# A nanobody on the helical face of a bacterial regulator

The surface covered by this nanobody was a mostly helical patch, with exposed hydrophobic side chains bordered by charged ones, on a putative transcriptional regulator from Enterobacterales. Every structure and every effect described here was computed, not measured.

Target sequence: MKRDSFTNGVIDQTLHWIDENIHERVTLDDLARKTGYSKWHFQRLFYARMSITAASYIRNAKLMRSVIDLKFSDRNIISIAEKYGFSSQQSYTRTFKHVMKCTPSLCRTRCDSSLTDMAPGDVCKACRQMFSHDE

Starting nanobody: EVQLVESGGGVVQPGGSLRLSCVASRIIFLLLVTAWYRQTPGNQRDWLATITYDGKINYADSVKGRFTVSRDNAKNTVYLQMNSLRPEDTALYYCRDYILNYWGQGTLVTVSS

In silico complex, binder last:
Amino acid sequence: MKRDSFTNGVIDQTLHWIDENIHERVTLDDLARKTGYSKWHFQRLFYARMSITAASYIRNAKLMRSVIDLKFSDRNIISIAEKYGFSSQQSYTRTFKHVMKCTPSLCRTRCDSSLTDMAPGDVCKACRQMFSHDE
Amino acid sequence: EVQLVESGGGVVQPGGSLRLSCVASRIIFLLLVTAWYRQTPGNQRDWLATITYDGKINYADSVKGRFTVSRDNAKNTVYLQMNSLRPEDTALYYCRDYILNYWGQGTLVTVSS
């Protein structure tokens, strides 16, 4: 309990720091250095709480924040990819498609942007059709 | 604009069961890494379990064997099945999205005779 509580506090502080630095390059080395743990120990504690690696968490956080930019701004996709530290639009699109099961362009243009009146459990119809097709 | 909505709380006798649900209010915001927490008055929120979109799960030792987390990706919904409930499980139960760091409003579970 006490050791778990202290370790959990470190993970929550790490999540906060990642959030504040999401537009920059954040590596496992940076996180280990920040916390004072070895890379291996930090990754083990992180995974025990989060059920994913620190690298996967950072990637997913960047992608989901980019969805906000896709839906609620007119920034071009190249600029969004650069904002979140992707080396190219192609890299961003590949990663986005792997995680989100649709392209950034499709997400922006085909998913309903209205945030009112959506029922719980409704998924963007275009994205659901792509998921079903890929099966 | 993203909100998490918990439901399924209520009053149950010791030894009973409840199923809690957590859904994101906007369909494009996938629940990629979701956790359940609970809180009693005057205490910090306690982590219970985490589930990922591809189904990886971790549990706190205090609930392992009694609580089961699952998800329905088509509905973007995460569930917490609570069995063999005890009076000490009485708490406000929250879901948390780790990716965007959103919390729900909580659903109250009361275990009493």

Numbering runs sequentially along each chain and follows no antibody scheme. Initially, the binder's third complementarity-determining loop (CDR3) set Tyr98 against target Leu15 and Met50, and Ile99 against target Tyr57, Ala61 and Met64. In CDR1, Phe29 covered target Met64, Val67 and Ile68, while CDR2 and the framework met the target's stretch from Tyr47 to Ile52. A script chose the replacements, making each variant from the best binder so far, called the incumbent.

## CDR3 and the neighbouring loops

With tryptophan in place of Tyr98 and threonine in place of Leu100, the predicted verdict for binding was severe impairment. Besides packing on target Leu15 and Met50, the tyrosine had made a backbone hydrogen bond to target Tyr57, whereas the leucine had only grazed target Met64 and Arg65. The variant could not be placed reliably, so its contacts were unknown.

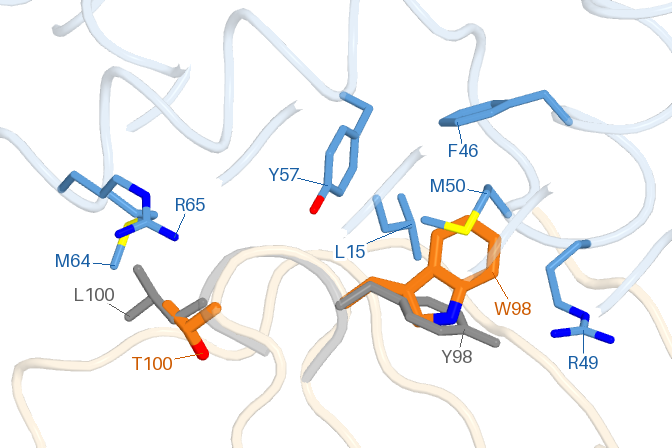
Tryptophan in place of Tyr98 and threonine in place of Leu100 on the earlier pose, with old side chains gray, new ones orange and target residues, including Leu15, Met50 and Arg65, blue. These views use one predicted model apiece and draw its polar contacts as dashes; the description keeps to bonds found in a majority of the models.

From what the model said, glycine in place of Tyr98 with phenylalanine in place of Ile99 likely diminished binding greatly. No dependable arrangement emerged. Glycine removed the ring that had covered target Leu15 and Met50 and may have loosened the loop, but its effect could not be separated from the phenylalanine's.

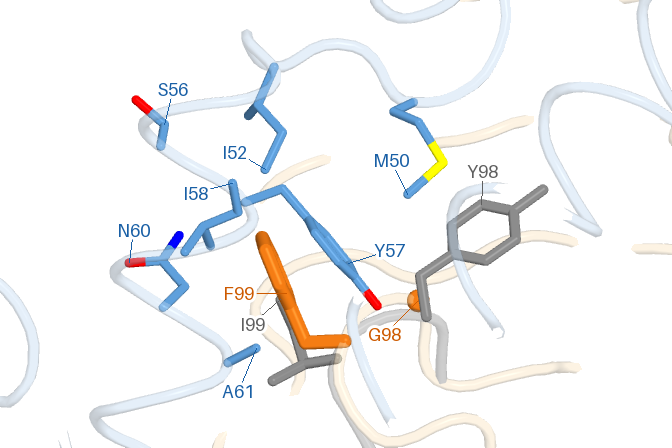
Glycine in place of Tyr98 and phenylalanine in place of Ile99, overlaid on the earlier pose near target Met50, Tyr57 and Ala61.

Against the incumbent, tyrosine in place of Phe29, valine in place of Leu30 and isoleucine in place of both Leu32 and Tyr98 were predicted to leave a far poorer binder. All the old residues except Leu30 had packed on the target. The complex became uncertain, suggesting that broadly hydrophobic substitutes were not enough.

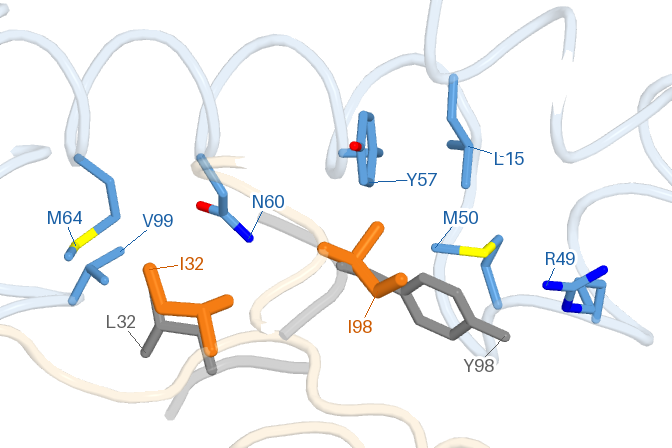
Isoleucine in place of Tyr98 and Leu32, with target Leu15, Met50, Tyr57 and Met64.

Tyrosine in place of Phe29, phenylalanine in place of Leu30, aspartate in place of Tyr98 and threonine in place of Ile99 lowered predicted affinity far below the incumbent's. No reliable pose remained. In the old one, a charge and a hydroxyl would have faced target Leu15, Met50 and Met64, probably shedding water without compensation.

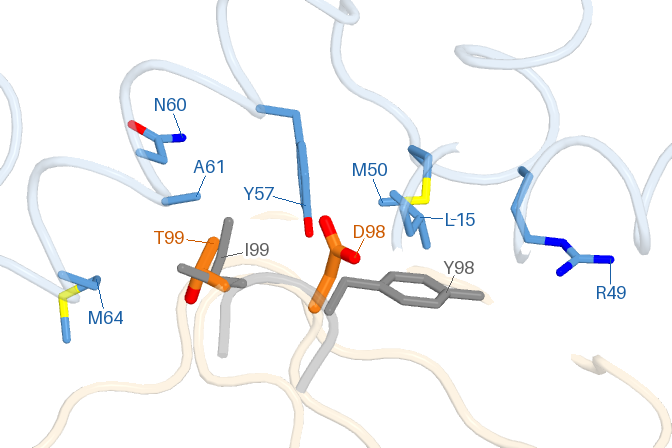
Aspartate in place of Tyr98 and threonine in place of Ile99, set on the earlier pose beside target Leu15, Met50 and Met64.

The expected effect on affinity of serine in place of Thr52, threonine in place of Ile57, asparagine in place of Tyr98 and valine in place of Ile99 was strongly detrimental. The binder shifted. Its Asn98 kept the backbone hydrogen bond to target Tyr57 but missed target Leu15, and its Val99 traded packing for a backbone hydrogen bond to target Arg65. Binder positions 29 and 52 also lost packing, so reduced hydrophobic coverage was a plausible cause.

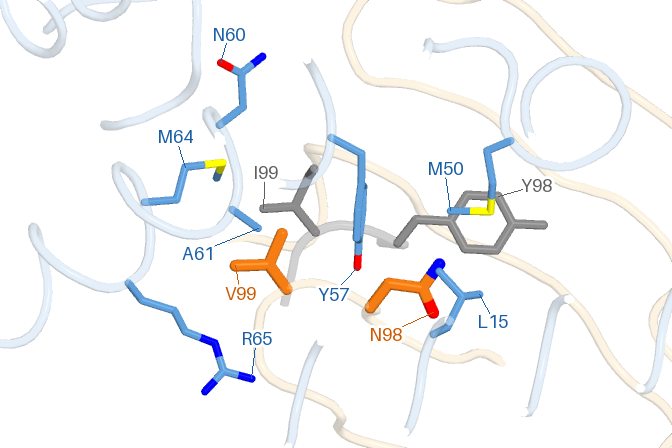
Asparagine in place of Tyr98 and valine in place of Ile99, among target Leu15, Tyr57 and Arg65.

## Where the loops meet around target Met50 and Tyr57

As for leucine in place of Val33, predicted binding improved, and this variant became the incumbent. Valine had rested on target Ile52, whereas the longer leucine reached target Tyr57 and Phe131, whose aromatic rings suit a nonpolar partner. The pose shifted too, bringing binder Trp47 onto target Asn8 and drawing binder Phe29 off target Val67. This lone replacement earned the credit, though it may have acted partly through that movement.

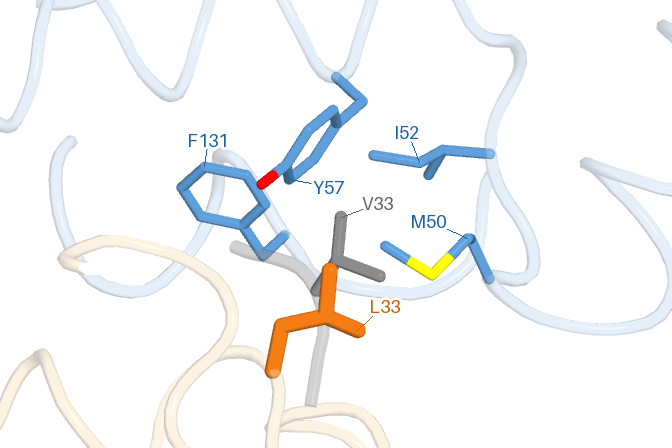
Leucine in place of Val33, with target Met50, Ile52, Tyr57 and Phe131.

When phenylalanine was introduced in place of Tyr98 and arginine in place of Leu100, the computed verdict was a large impairment of binding. No trustworthy complex resulted. The tyrosine had by now been hydrogen bonding to target Arg49, and the leucine packing on target Arg65. Either losing the hydroxyl or bringing two positive charges together could have been responsible.

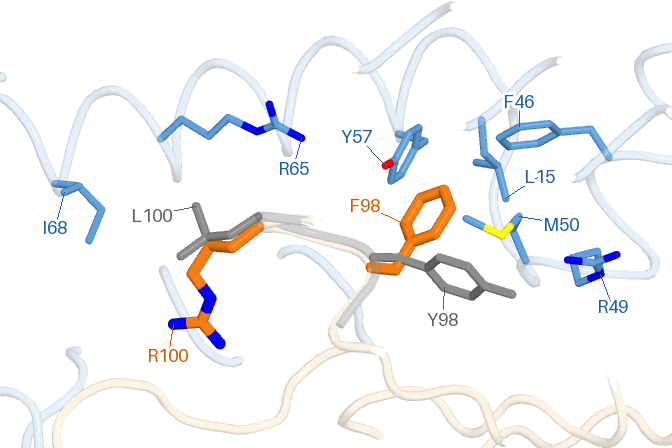
Phenylalanine in place of Tyr98 and arginine in place of Leu100, on the earlier pose near target Arg49 and Arg65.

According to the model, tyrosine in place of Phe29, phenylalanine in place of Leu32, isoleucine in place of Thr52 and aspartate in place of Asn58 likely weakened binding sharply. The nanobody sat differently, with CDR2 against target Val123, Ala126 and Met130. Binder Asn58 had hydrogen bonded to the backbone of target Ala48 and Arg49. Aspartate's side chain cannot donate such bonds, which may have helped release the original pose.

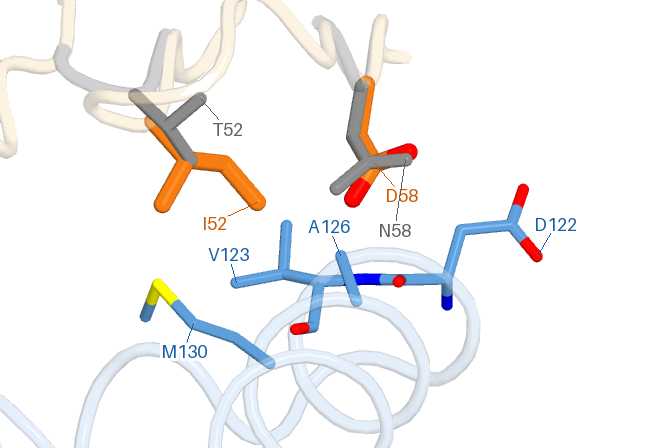
Aspartate in place of Asn58 and isoleucine in place of Thr52 near target Val123, Ala126 and Met130, with the old binder laid onto the new pose.

Glutamate in place of Leu33 was predicted to make a poorer binder than the incumbent. In a shifted pose, it lay on target Ile52 instead of Tyr57 and Phe131, and binder Phe29 left target Met64. Together with the valine comparison, this suggested that the position rewarded both reach and nonpolar character.

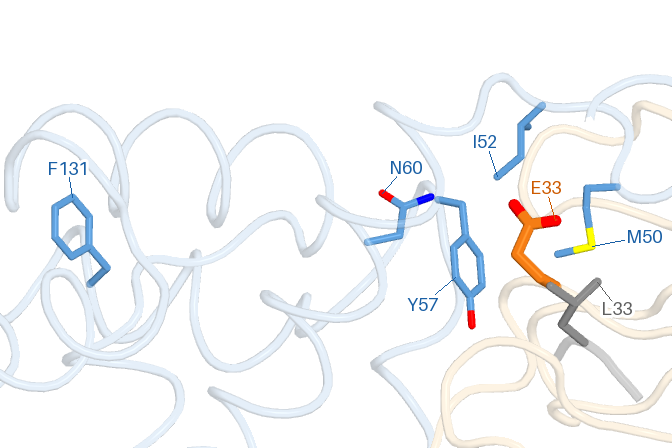
Glutamate in place of Leu33, with target Ile52, Tyr57 and Phe131.

With the incumbent as baseline, serine in place of Leu33 and tyrosine in place of Asp54 lowered modelled affinity steeply. The binder's placement became uncertain. Serine was probably too small and polar to reproduce the leucine's packing, but the variant also removed an aspartate that had touched target Ser132 and hydrogen bonded to the backbone of target His133.

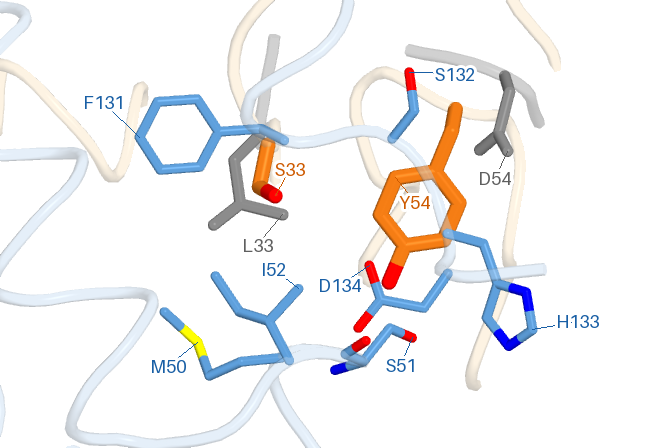
Serine in place of Leu33 and tyrosine in place of Asp54, on the earlier pose beside target Phe131, Ser132 and His133.

The computed effect on affinity of leucine in place of Tyr53, lysine in place of both Arg96 and Tyr98, and valine in place of Ile99 was very harmful. The old residues had supplied a salt bridge to target Asp12 and packing on target Leu15, Met50, Met64 and Arg128. Without a credible new structure, the cost of burying binder Lys98 was only one possible explanation.

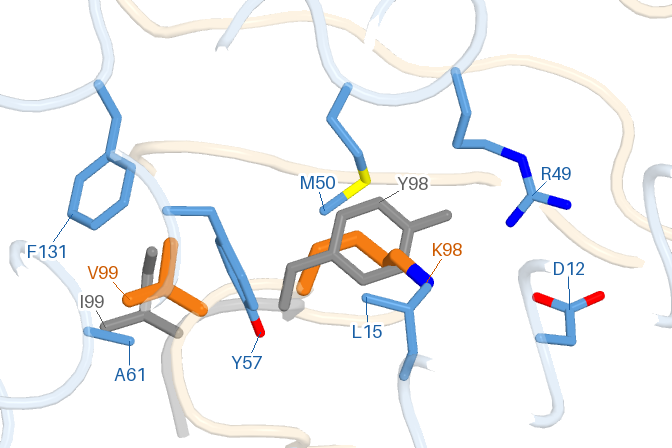
Lysine in place of Tyr98 and valine in place of Ile99, overlaid on the earlier pose near target Leu15, Met50 and Tyr57.

## The rim of the interface

On the matter of glutamate in place of Leu30 and glycine in place of Asn101, predicted binding improved, and both were carried forward. Neither side chain at binder position 30 held a lasting contact. Glycine gave up the asparagine's hydrogen bond to target Asp19, while binder Arg96 moved its salt bridge from target Asp12 to Asp19 and binder Tyr98 gained packing on target Tyr57. CDR3 may have settled more comfortably, although neither replacement was tested alone.

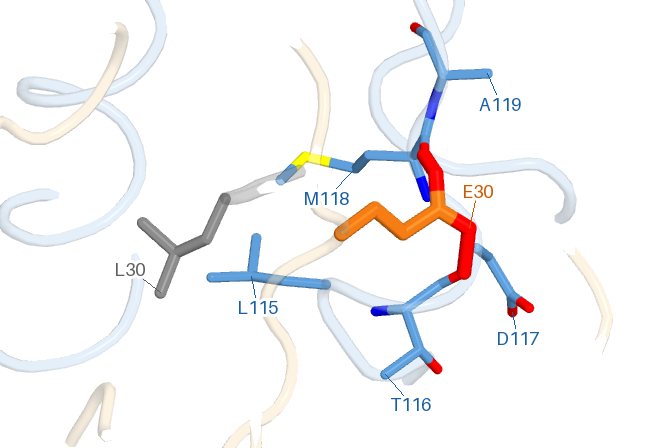
Glutamate in place of Leu30 near target Leu115 through Ala119, with the old binder laid onto the new pose.

With proline in place of Leu31, the predicted verdict for binding was essentially no change, and the incumbent stayed. Neither residue engaged the target consistently, and the loop apparently tolerated proline's restricted backbone.

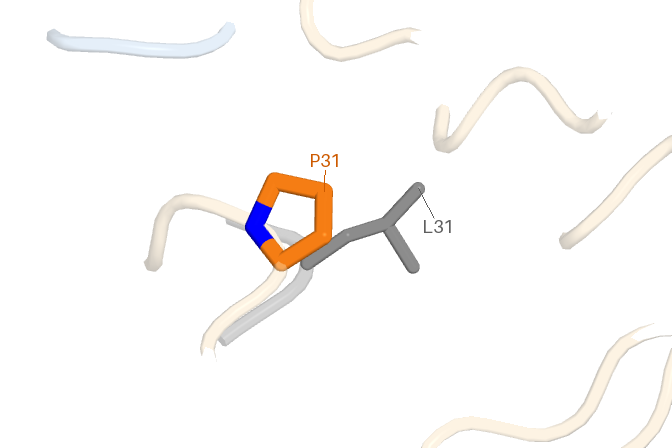
Proline in place of Leu31, with no target residue close enough to draw.

The model indicated that tyrosine in place of Leu32, phenylalanine in place of Thr50, arginine in place of Thr52 and methionine in place of Leu100 likely diminished binding severely. Both leucines had packed on target Met64, and the threonines had brushed the target's Arg49 to Ser51 stretch. Larger side chains might have crowded these surfaces, but no convincing pose was available to confirm it.

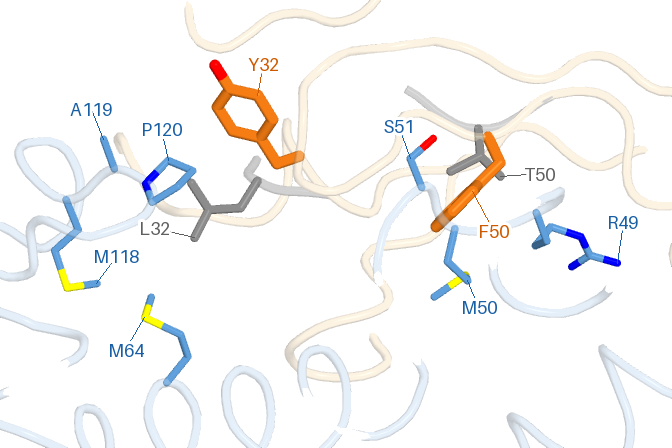
Tyrosine in place of Leu32 and phenylalanine in place of Thr50, on the earlier pose near target Arg49, Met50 and Met64.

Against the incumbent, threonine in place of Ile57 was predicted to leave binding about unchanged, and it was not kept. Neither side chain made steady contact, which probably explained the tolerance for added polarity. Binder Asp61 gained packing on target Asp4 without evident benefit.

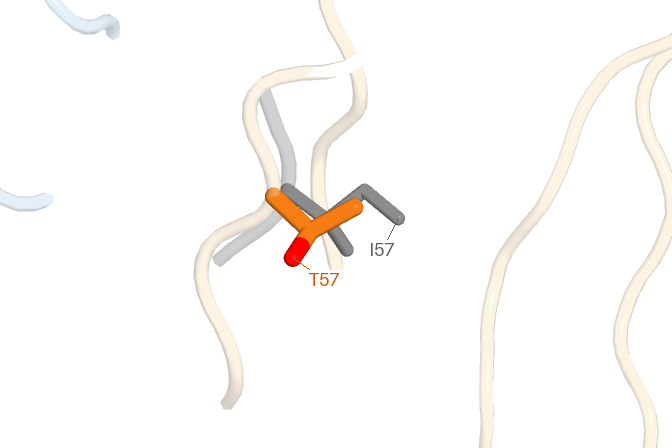
Threonine in place of Ile57, with no target residue within drawing distance.

## Along the target helix from Tyr57 to Phe72

Tryptophan in place of Phe29, glutamine in place of Glu30, leucine in place of Tyr53 and phenylalanine in place of Ile99 raised predicted affinity above baseline, giving a new incumbent. Binder Phe29 had by then lost steady contact, whereas the larger tryptophan covered target Met64, Val67 and Ile68. Glutamine packed on target Arg128, and the leucine found no regular partner. Binder Phe99 kept the isoleucine's contacts and added target Asn60 and Ala61, while binder Ile27 reached target Phe72. Fuller coverage of the helix plausibly explained the gain, which belonged to the whole set. Leu53 and Phe99 had each appeared in a much poorer binder variant, showing why a combination says little about its individual members.

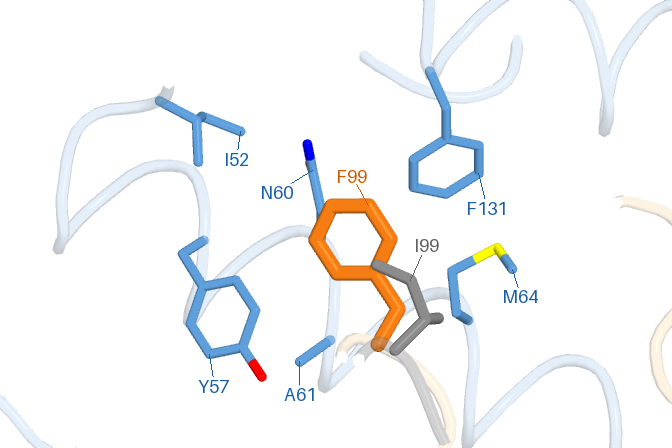
Phenylalanine in place of Ile99, with target Tyr57, Asn60, Ala61 and Met64.

For valine in place of Ile28, no appreciable effect on affinity was expected, and the incumbent remained. Isoleucine had lacked a stable partner, and valine only skimmed target Thr116. Binder Asp61 lost its packing and backbone hydrogen bond with target Asp4, again suggesting that this pairing mattered little.

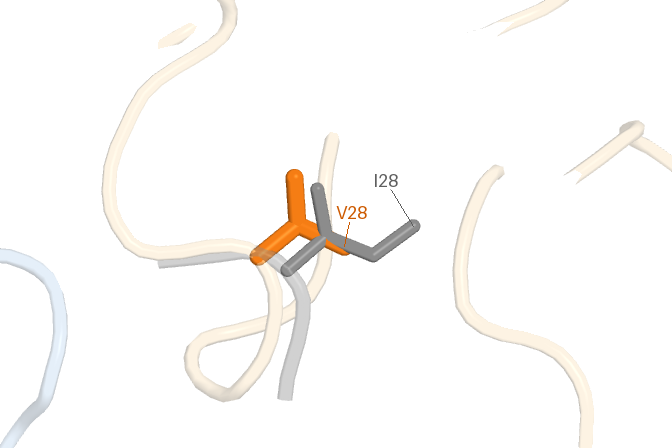
Valine in place of Ile28, with no target residue near enough to show.

As for phenylalanine in place of both Ile27 and Tyr98, predicted binding suffered, and neither was adopted. Binder position 27 still packed on target Phe72. Binder Phe98 retained the tyrosine's packing and backbone hydrogen bonds but lost the hydrogen bond to target Arg49. That pointed to the missing hydroxyl, although the other replacement, or a lost backbone bond from binder Asp61 to target Asp4, could have contributed.

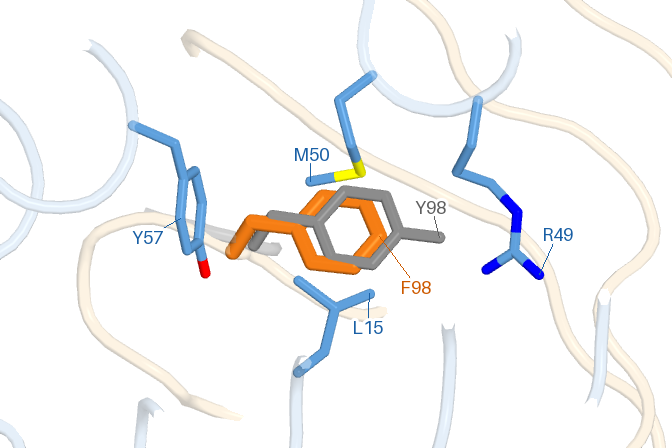
Phenylalanine in place of Tyr98, with target Leu15, Arg49, Met50 and Tyr57.

## The interface as a whole

The best design carried Trp29, Gln30, Leu33, Leu53, Phe99 and Gly101. Its interface was confidently modelled, and it was predicted to bind far better than the starting nanobody.

Final nanobody: EVQLVESGGGVVQPGGSLRLSCVASRIIWQLLLTAWYRQTPGNQRDWLATITLDGKINYADSVKGRFTVSRDNAKNTVYLQMNSLRPEDTALYYCRDYFLGYWGQGTLVTVSS

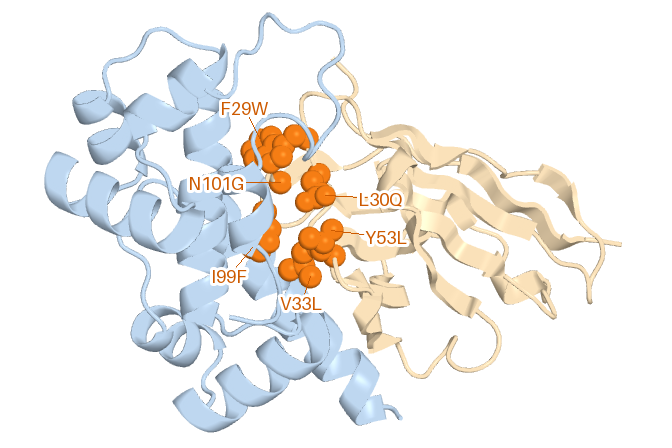
The whole final complex, with the target pale blue, the binder pale orange and side chains that differ from the start as orange spheres.

The predictions favored a hydrophobic centre built around tyrosine at binder position 98, with its ring on target Leu15, Met50 and Tyr57 and a hydrogen bond to target Arg49. Every variant that replaced it fared worse, though none replaced it alone. The cleanest evidence supported leucine at binder position 33, beside target Tyr57. Large aromatics at binder positions 29 and 99 were favored as part of a set, joining leucines at 32 and 100 around target Met64.

Around that centre, the favored design kept complementary polar groups: binder Arg96 paired with target Asp12 and Asp19, binder Asn58 bonded to the target's backbone, and framework Tyr37 bonded to target Asp12 and Arg49. Binder positions 28, 31 and 57 tolerated the replacements tried. The predictions argued against charged or small polar side chains at binder positions 33 and 98 and, more tentatively, against extra bulk at 50 and 52, aspartate at 58, or a positive charge facing target Arg65.